The nanobody covers a face of a JAB domain-containing protein from Faecalibacterium where two helices lie beside strand residues and an adjoining loop. Its CDR2 sits against the helices and strands, CDR3 reaches the end of one helix, and CDR1 and part of the framework meet the loop. All structures and effects on binding here come from computer prediction, and none has been measured.

Target: MLITESLYNLLYNLPSAPPEMGGLLGQSKNTINTIFVDSGKISFRKSCQYVPNELLLNQTISDWDAQGIIFKGIFHTHKEGHGCQCLSSADIVYIRSIMNAYVKKLYFPIVIPHTGVFPYLAVYDQLSGLSITPEELNLTL

Starting nanobody: DVQLQESGGGLVQAGGSLRLSCAASGSSSFIFAMGWWRQAPGKEREFVARIGIFGSKELADSVKGRFTISIDSAENTLALQMNRLKPEDTAVYYCFAEARGKYWGQGTQVTVSS

Structure prediction before any mutation:
């Protein structure tokens, strides 16, 4: 996953879970350089799990499309210091609810504040189904 | 480009039900919302329903409680379940998709007889 250094620094300095938060990553000029931060649904903020504000995120994707910004991924935070760098079973269920024949390729980075960003690539194929693989993070200016 | 193919329209008596389907195809693989608009004879096209990538749903007030929008994950098709149909629901129903711009189907006729 190729992102700008400025975007990496924004992700690195996000608030630690709990609560988990998330948001959208957008691309312009072949580099992921745009973020929208979503604090999640208020009724779930006391849990250890990010639950997205679906209508708000969908509107943001539509607004980005009008500006020529390509939606590329959905990030969420794990706890600073002790957070798992891997996707939970709940994260996998959520990714399966998103990926289909119309949404074939997305990044799902885990952000551990003050530790790093751990990207996963989800790919859906109608014959072979959903695959989720870890990817390297690459920075550019 | 996205190509949209609608099916399931037809003639039904008032109080009846219909299920519309829309399949998307083409080189664009990323659709972040789908939905339905309708146009009655002599009227402007009006919004019916929209579903987003995260499952968020929007319905026009005139169809709330009667129509349900969904994506069939097994068939990867957009569906509009229309219940308790009224003569004023008579229209051509157009599928649309948001995928780097907006794309439209050719429309399917729904006719509700009294």
């Amino acid at each position: 996953m190729l992102i700008t250094e400025s975007l990496y620094n924004l992700l690195y300095n996000l608030p630690s879970a709990p609560p988990e938060m998330g948001g959208l990553l957008g691309q312009s000029k072949n580099t992921i350089n745009t973020i929208f931060v979503d604090s999640g649904k208020i009724s779930f903020r006391k849990s250890c799990q990010y639950v997205p504000n679906e209508l708000l995120l969908n509107q943001t994707i539509s607004d980005w499309d009008a500006q020529g910004i390509i939606f590329k991924g959905i990030f969420h935070t794990h706890k600073e210091g002790h957070g798992c760098q891997c996707l939970s079973s709940a994260d996998i269920v959520y990714i399966r609810s998103i990926m289909n024949a119309y949404v074939k390729k997305l990044y799902f980075p885990i952000v551990i504040p003050h530790t790093g960003v751990f990207p996963y690539l989800a790919v859906y194929d109608q014959l072979s189904g959903l695959s989720i693989t870890p990817e390297e993070l690459n920075l550019t200016l | 480009d996205v190509q949209l193919q609608e099916s399931g329209g037809g003639l039904v008596q008032a109080g009846g039900s219909l299920r519309l389907s829309c399949a998307a195809s083409g080189s664009s693989s990323f659709i972040f919302a789908m939905g339905w608009w309708r146009q009655a004879p002599g009227k402007e096209r009006e919004f019916v329903a929209r579903i987003g990538i995260f499952g968020s749903k929007e319905l026009a007030d005139s169809v709330k409680g009667r129509f349900t929008i969904s994506i069939d994950s097994a068939e990867n098709t957009l569906a509009l379940q229309m219940n308790r149909l009224k003569p004023e629901d008579t229209a051509v129903y157009y599928c649309f998709a948001e995928a780097r711009g907006k794309y439209w189907g050719q429309g399917t006729q729904v006719t509700v007889s009294s």

Residues are numbered sequentially along each chain, without an antibody scheme. Every swap is in the nanobody and is made on the best design so far.

## Round 1: CDR1 and CDR2

In F30Y+F32M+I53E, three hydrophobic residues change. F30 rests on target F71, V103 and L106, F32 on target I61, S62 and D65, and I53 on target F71, I98 and V103.

The variant scores far below the start and has no reliable pose. Burying a glutamate among nonpolar side chains is a plausible cause, though the other swaps may contribute.

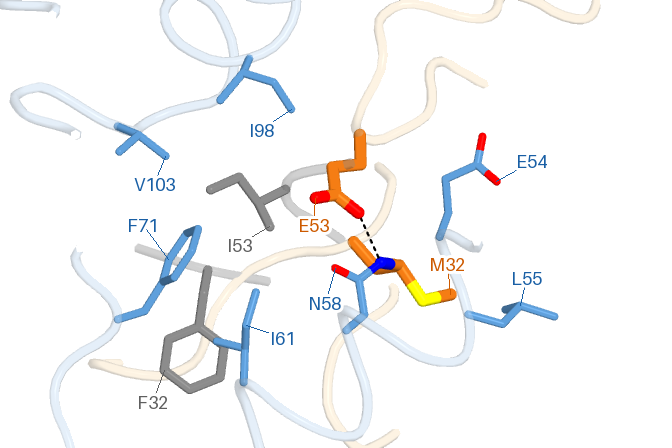
I53E and F32M near target I61, F71, I98 and V103, with old side chains gray, new ones orange and target residues blue. The close-ups each come from a single predicted structure, whose polar contacts are dashed; the discussion ignores those that don't recur across predictions.

## Round 2: positions 28, 55 and 56

S28T+G55K+S56T alters two residues with no stable contact, plus S56, which lies against target E54 and L55.

This scores above the start, and all three swaps are carried forward. T28 now touches target Y102, K55 brushes target S97, I98 and N100, and T56 keeps target L55. The nanobody's S29 gains a backbone hydrogen bond with target K104, while its F54 adds one to target N58 and reaches target Y94. Both loops may be better seated, but no single swap can take the credit.

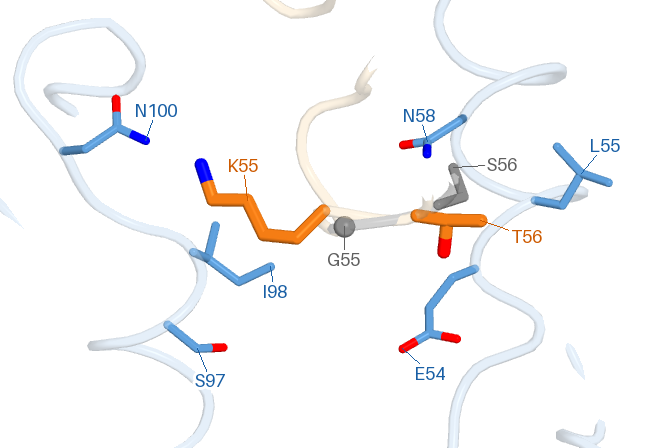
S56T and G55K with target E54, L55, S97, I98 and N100.

## Round 3: positions 30, 32 and 52

F30M+F32T+G52T replaces both CDR1 phenylalanines, on target F71 and I61 respectively, and a glycine that grazes target N58.

The result is far below the best design so far. T52 hydrogen-bonds to target N58, but M30 makes only glancing contacts and T32 keeps just target I61. Threonine is probably too short to cover the helix as the ring does.

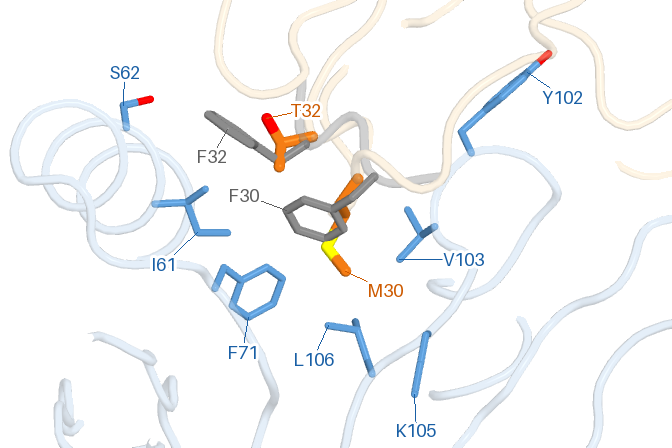
F30M and F32T with target I61, S62, F71, V103 and L106.

## Round 4: positions 32, 53 and 54

F32L+I53L+F54Y changes the ring on target I61, the isoleucine on target F71, and CDR2's F54. That ring sits in a pocket lined by target L24, E54, L57, N58, I61, I74, Y94 and I98.

Conservative as they look, the swaps score far below the best design so far. No dependable pose emerges, which suggests that shape matters here as well as hydrophobicity.

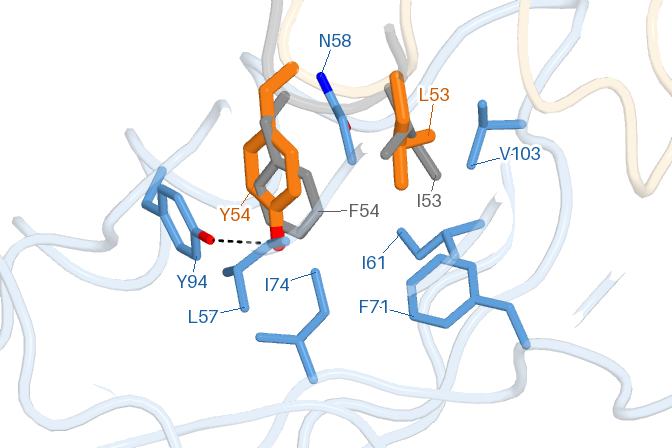
F54Y and I53L with target L57, N58, I61, F71, I74 and Y94.

## Round 5: CDR2 and CDR3

F54M+K55Y+G101L replaces the pocket ring, the lysine near target S97, and a glycine whose backbone hydrogen-bonds to target D65.

The variant lands far below the best design so far, with its placement uncertain. Flexible methionine may fill the pocket poorly, and leucine may disturb a backbone shape that suits glycine.

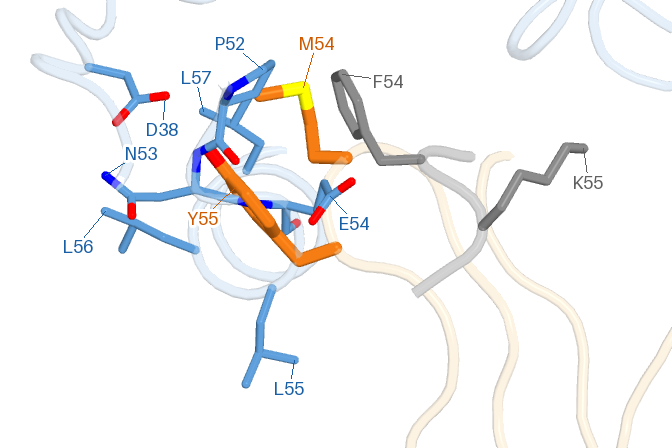
F54M and K55Y, laid onto the earlier design's pose, near target P52, E54, L55 and L57.

## Round 6: positions 34, 54 and 58

M34I+F54R+E58W involves the methionine on target Y102, the pocket ring and the glutamate against target L55.

It scores far below the best design so far and yields no trustworthy pose. Arginine is the likeliest culprit, since a largely nonpolar pocket offers little in return for burying a charge.

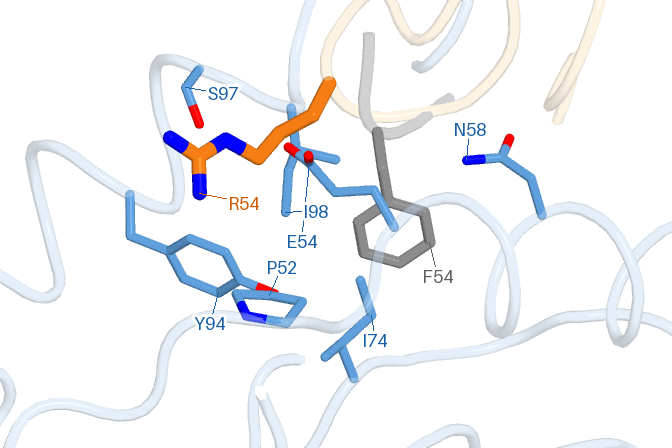
F54R with target E54, N58, I74, Y94 and I98.

## Round 7: positions 32, 54 and 101

F32Y+F54L+G101N changes the pocket ring and two residues that meet target D65, F32 by its ring and G101 by its backbone.

Together they fall far below the best design so far. Y32 adds a hydrogen bond to target D65, but N101 loses its own, and L54 misses target L24, I74 and Y94. Leucine seems to leave the pocket partly empty. CDR1 also loses backbone bonds to target Y102 and K104.

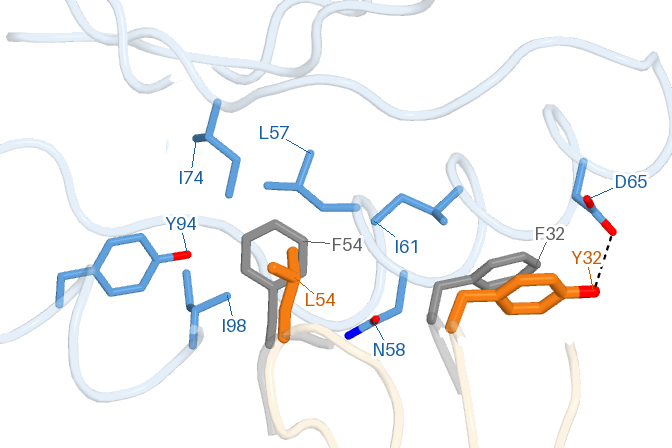
F54L and F32Y with target L57, I61, D65, I74 and Y94.

## Round 8: CDR1 and CDR3

S29D+F32Y+G101P pairs the same change to the ring on target I61 with swaps at two backbone contacts, S29 to target K104 and G101 to target D65.

This scores below the best design so far. Y32 again bonds to target D65, but D29 and P101 disengage, and CDR2 loses two backbone bonds to target N58. The tyrosine's extra bond apparently cannot make up for these losses.

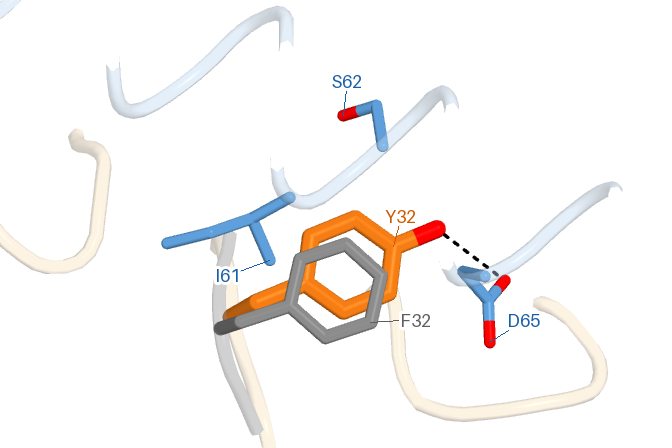
F32Y with target I61, S62 and D65.

## Round 9: positions 28, 32 and 55

T28L+F32I+K55R replaces the threonine on target Y102, the ring across target I61, S62 and D65, and the lightly engaged lysine.

The combination comes in below the best design so far. L28 adds target K104 and R55 bonds to the backbone of target S97. However, I32 misses target S62, and the nanobody's S29 and F30 lose contacts, so CDR1 may have shifted.

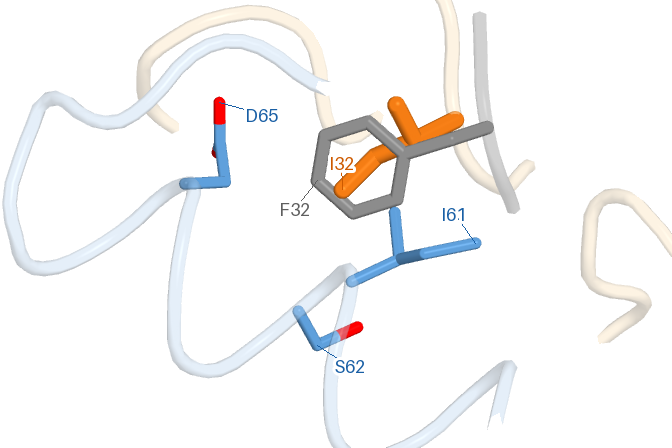
F32I with target I61, S62 and D65.

## Round 10: positions 31, 50 and 56

In I31S+R50D+T56S, the isoleucine lies on target Y102, the arginine skims target N58 and S62, and the threonine touches target L55.

The variant scores below the best design so far. S31 and S56 keep their partners, while D50 has none and the nanobody's F54 loses target Y94. The contacts explain little, though an aspartate may be unwelcome near this acidic helix.

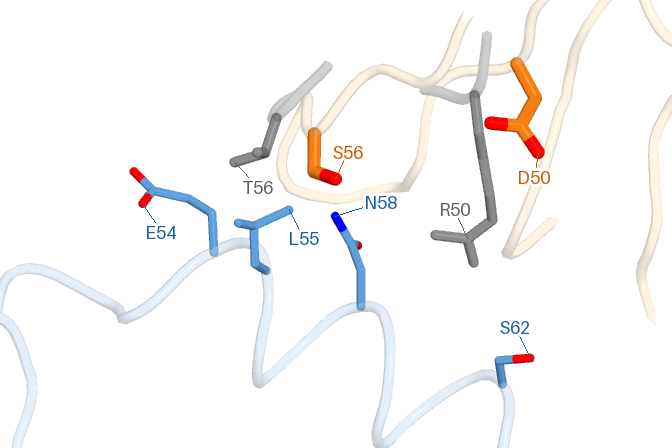
T56S and R50D with target E54, L55, N58 and S62.

## Round 11: positions 30, 52 and 54

F30L+G52E+F54Y changes the ring on target F71, V103 and L106, the glycine beside target N58, and the pocket ring.

Here the design scores below the best design so far. L30 keeps all three partners and E52 bonds to target N58. Y54 picks up target P52 but loses target L24 and I74, suggesting that its hydroxyl keeps the ring from settling as deeply.

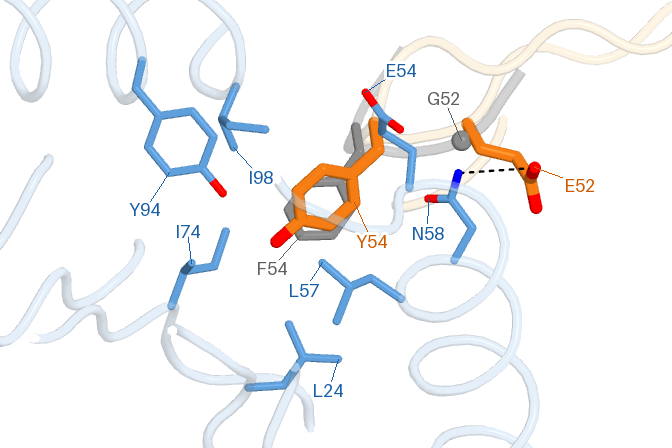
F54Y and G52E with target L24, N58, I74, Y94 and I98.

## Round 12: positions 30, 52 and 53

F30R+G52P+I53V alters the glycine by target N58 and the two residues that share target F71 and V103.

It scores above the best design so far, and all three swaps are kept. P52 rests on target N58, and V53 fits against target I61, F71 and I98. R30 has no lasting contact, so the ring is dispensable in this setting. CDR1 gives up two backbone bonds, but the nanobody's C22, T28 and R50 gain hydrogen bonds to target Y102, K104 and S62 respectively. Proline may stiffen CDR2 while the smaller valine lets it reseat, though neither is tested alone.

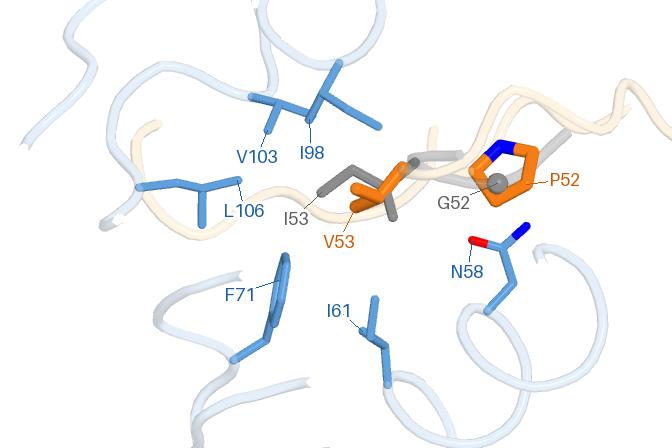
I53V and G52P with target N58, I61, F71 and I98.

## Round 13: positions 28, 32 and 52

T28G+F32T+P52A trims the threonine bonded to target K104, the ring on target I61 and D65, and the proline on target N58.

The outcome is far below the best design so far. G28 touches nothing consistently, and T32 again holds only target I61. A52 still meets target N58, but the nanobody's V53 loses target I98, perhaps because the loop is looser.

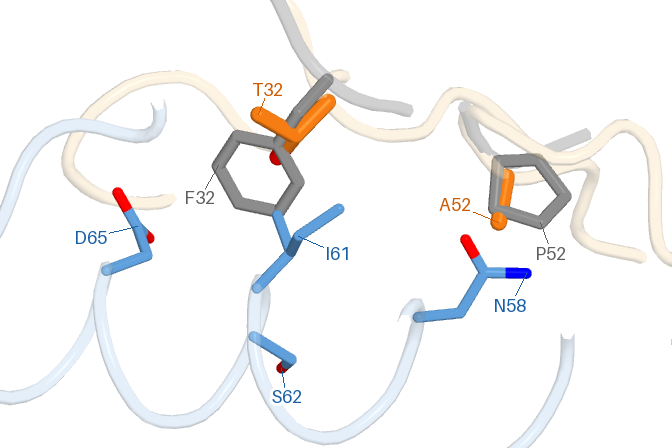
F32T and P52A with target N58, I61, S62 and D65.

## Round 14: positions 55, 100 and 101

K55G+R100G+G101R replaces the lysine, now bonded to the backbone of target I98, and two CDR3 residues whose backbones bond to target D65.

These swaps score below the best design so far. G100 keeps its bond, but R101 only grazes target D65 despite the opposite charge, and G55 loses target I98. Backbone geometry probably counts for more than charge at position 101.

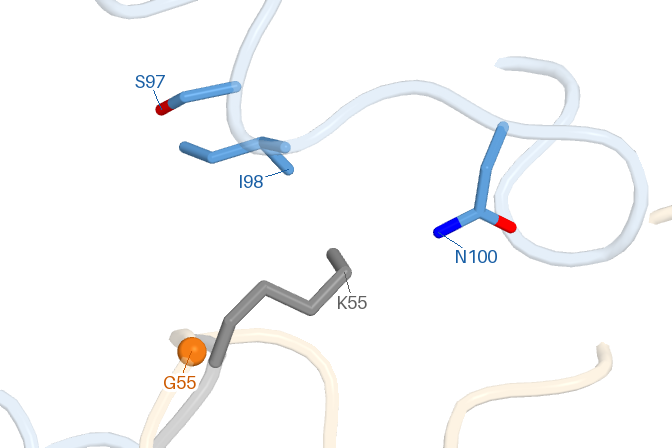
K55G with target S97, I98 and N100.

## Round 15: positions 31, 52 and 53

I31L+P52Y+V53L changes the residues on target Y102, on target N58, and against target I61, F71 and I98, respectively.

The variant scores far below the best design so far. L31 and Y52 retain their partners, but L53 trades target I61 and I98 for V103, and hydrogen bonds to target K104 and S62 disappear. The added bulk may push CDR2 out of position.

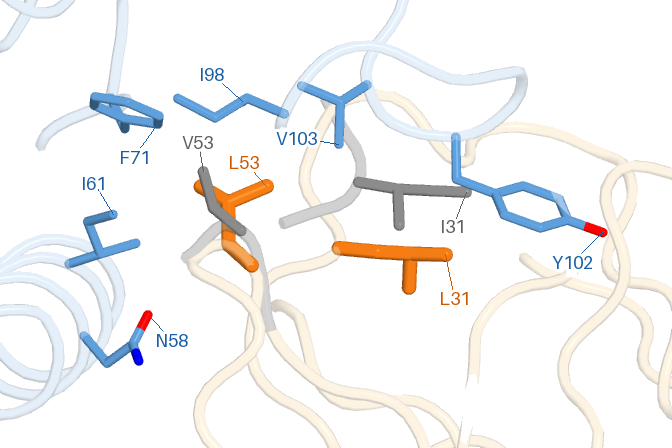
V53L and I31L with target I61, F71, I98, Y102 and V103.

## What this target wants

The best design overall comes from round 12 and carries S28T+F30R+G52P+I53V+G55K+S56T. It scores far above the start, and its interface is predicted with moderate confidence.

Final nanobody: DVQLQESGGGLVQAGGSLRLSCAASGSTSRIFAMGWWRQAPGKEREFVARIPVFKTKELADSVKGRFTISIDSAENTLALQMNRLKPEDTAVYYCFAEARGKYWGQGTQVTVSS

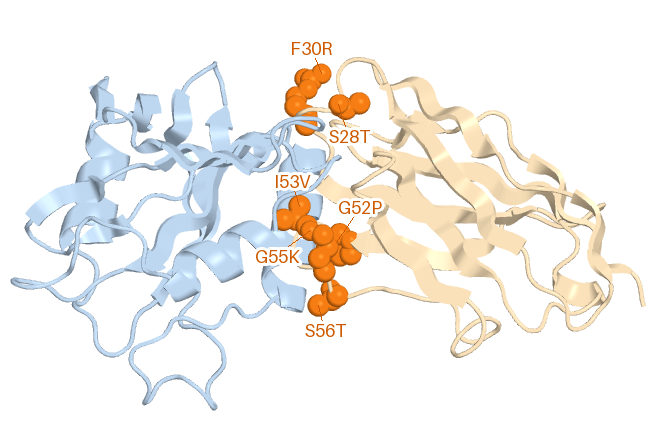
The final complex, with the target pale blue, the nanobody pale orange and side chains that differ from the start as orange spheres.

Because swaps always come in threes, preferences at single positions are inferences. The predictions favor phenylalanine at nanobody position 54, filling the pocket around target L57, I74, Y94 and I98, and another at 32, covering target I61 and D65. Every variant replacing either scores lower. Between them they favor a compact proline and valine at 52 and 53, against target N58 and F71.

Around this core, the favored design uses polar side chains at 28, 50, 55 and 56 for hydrogen bonds, and glycine at 101 for a backbone bond to target D65. Its I31, M34 and nearby framework surround target Y102, while position 30 can do without a hydrophobic residue. The predictions argue against charge at 53 or 54, leucine at 53, a small residue at 32, a side chain at 101, and trading core packing for one more hydrogen bond.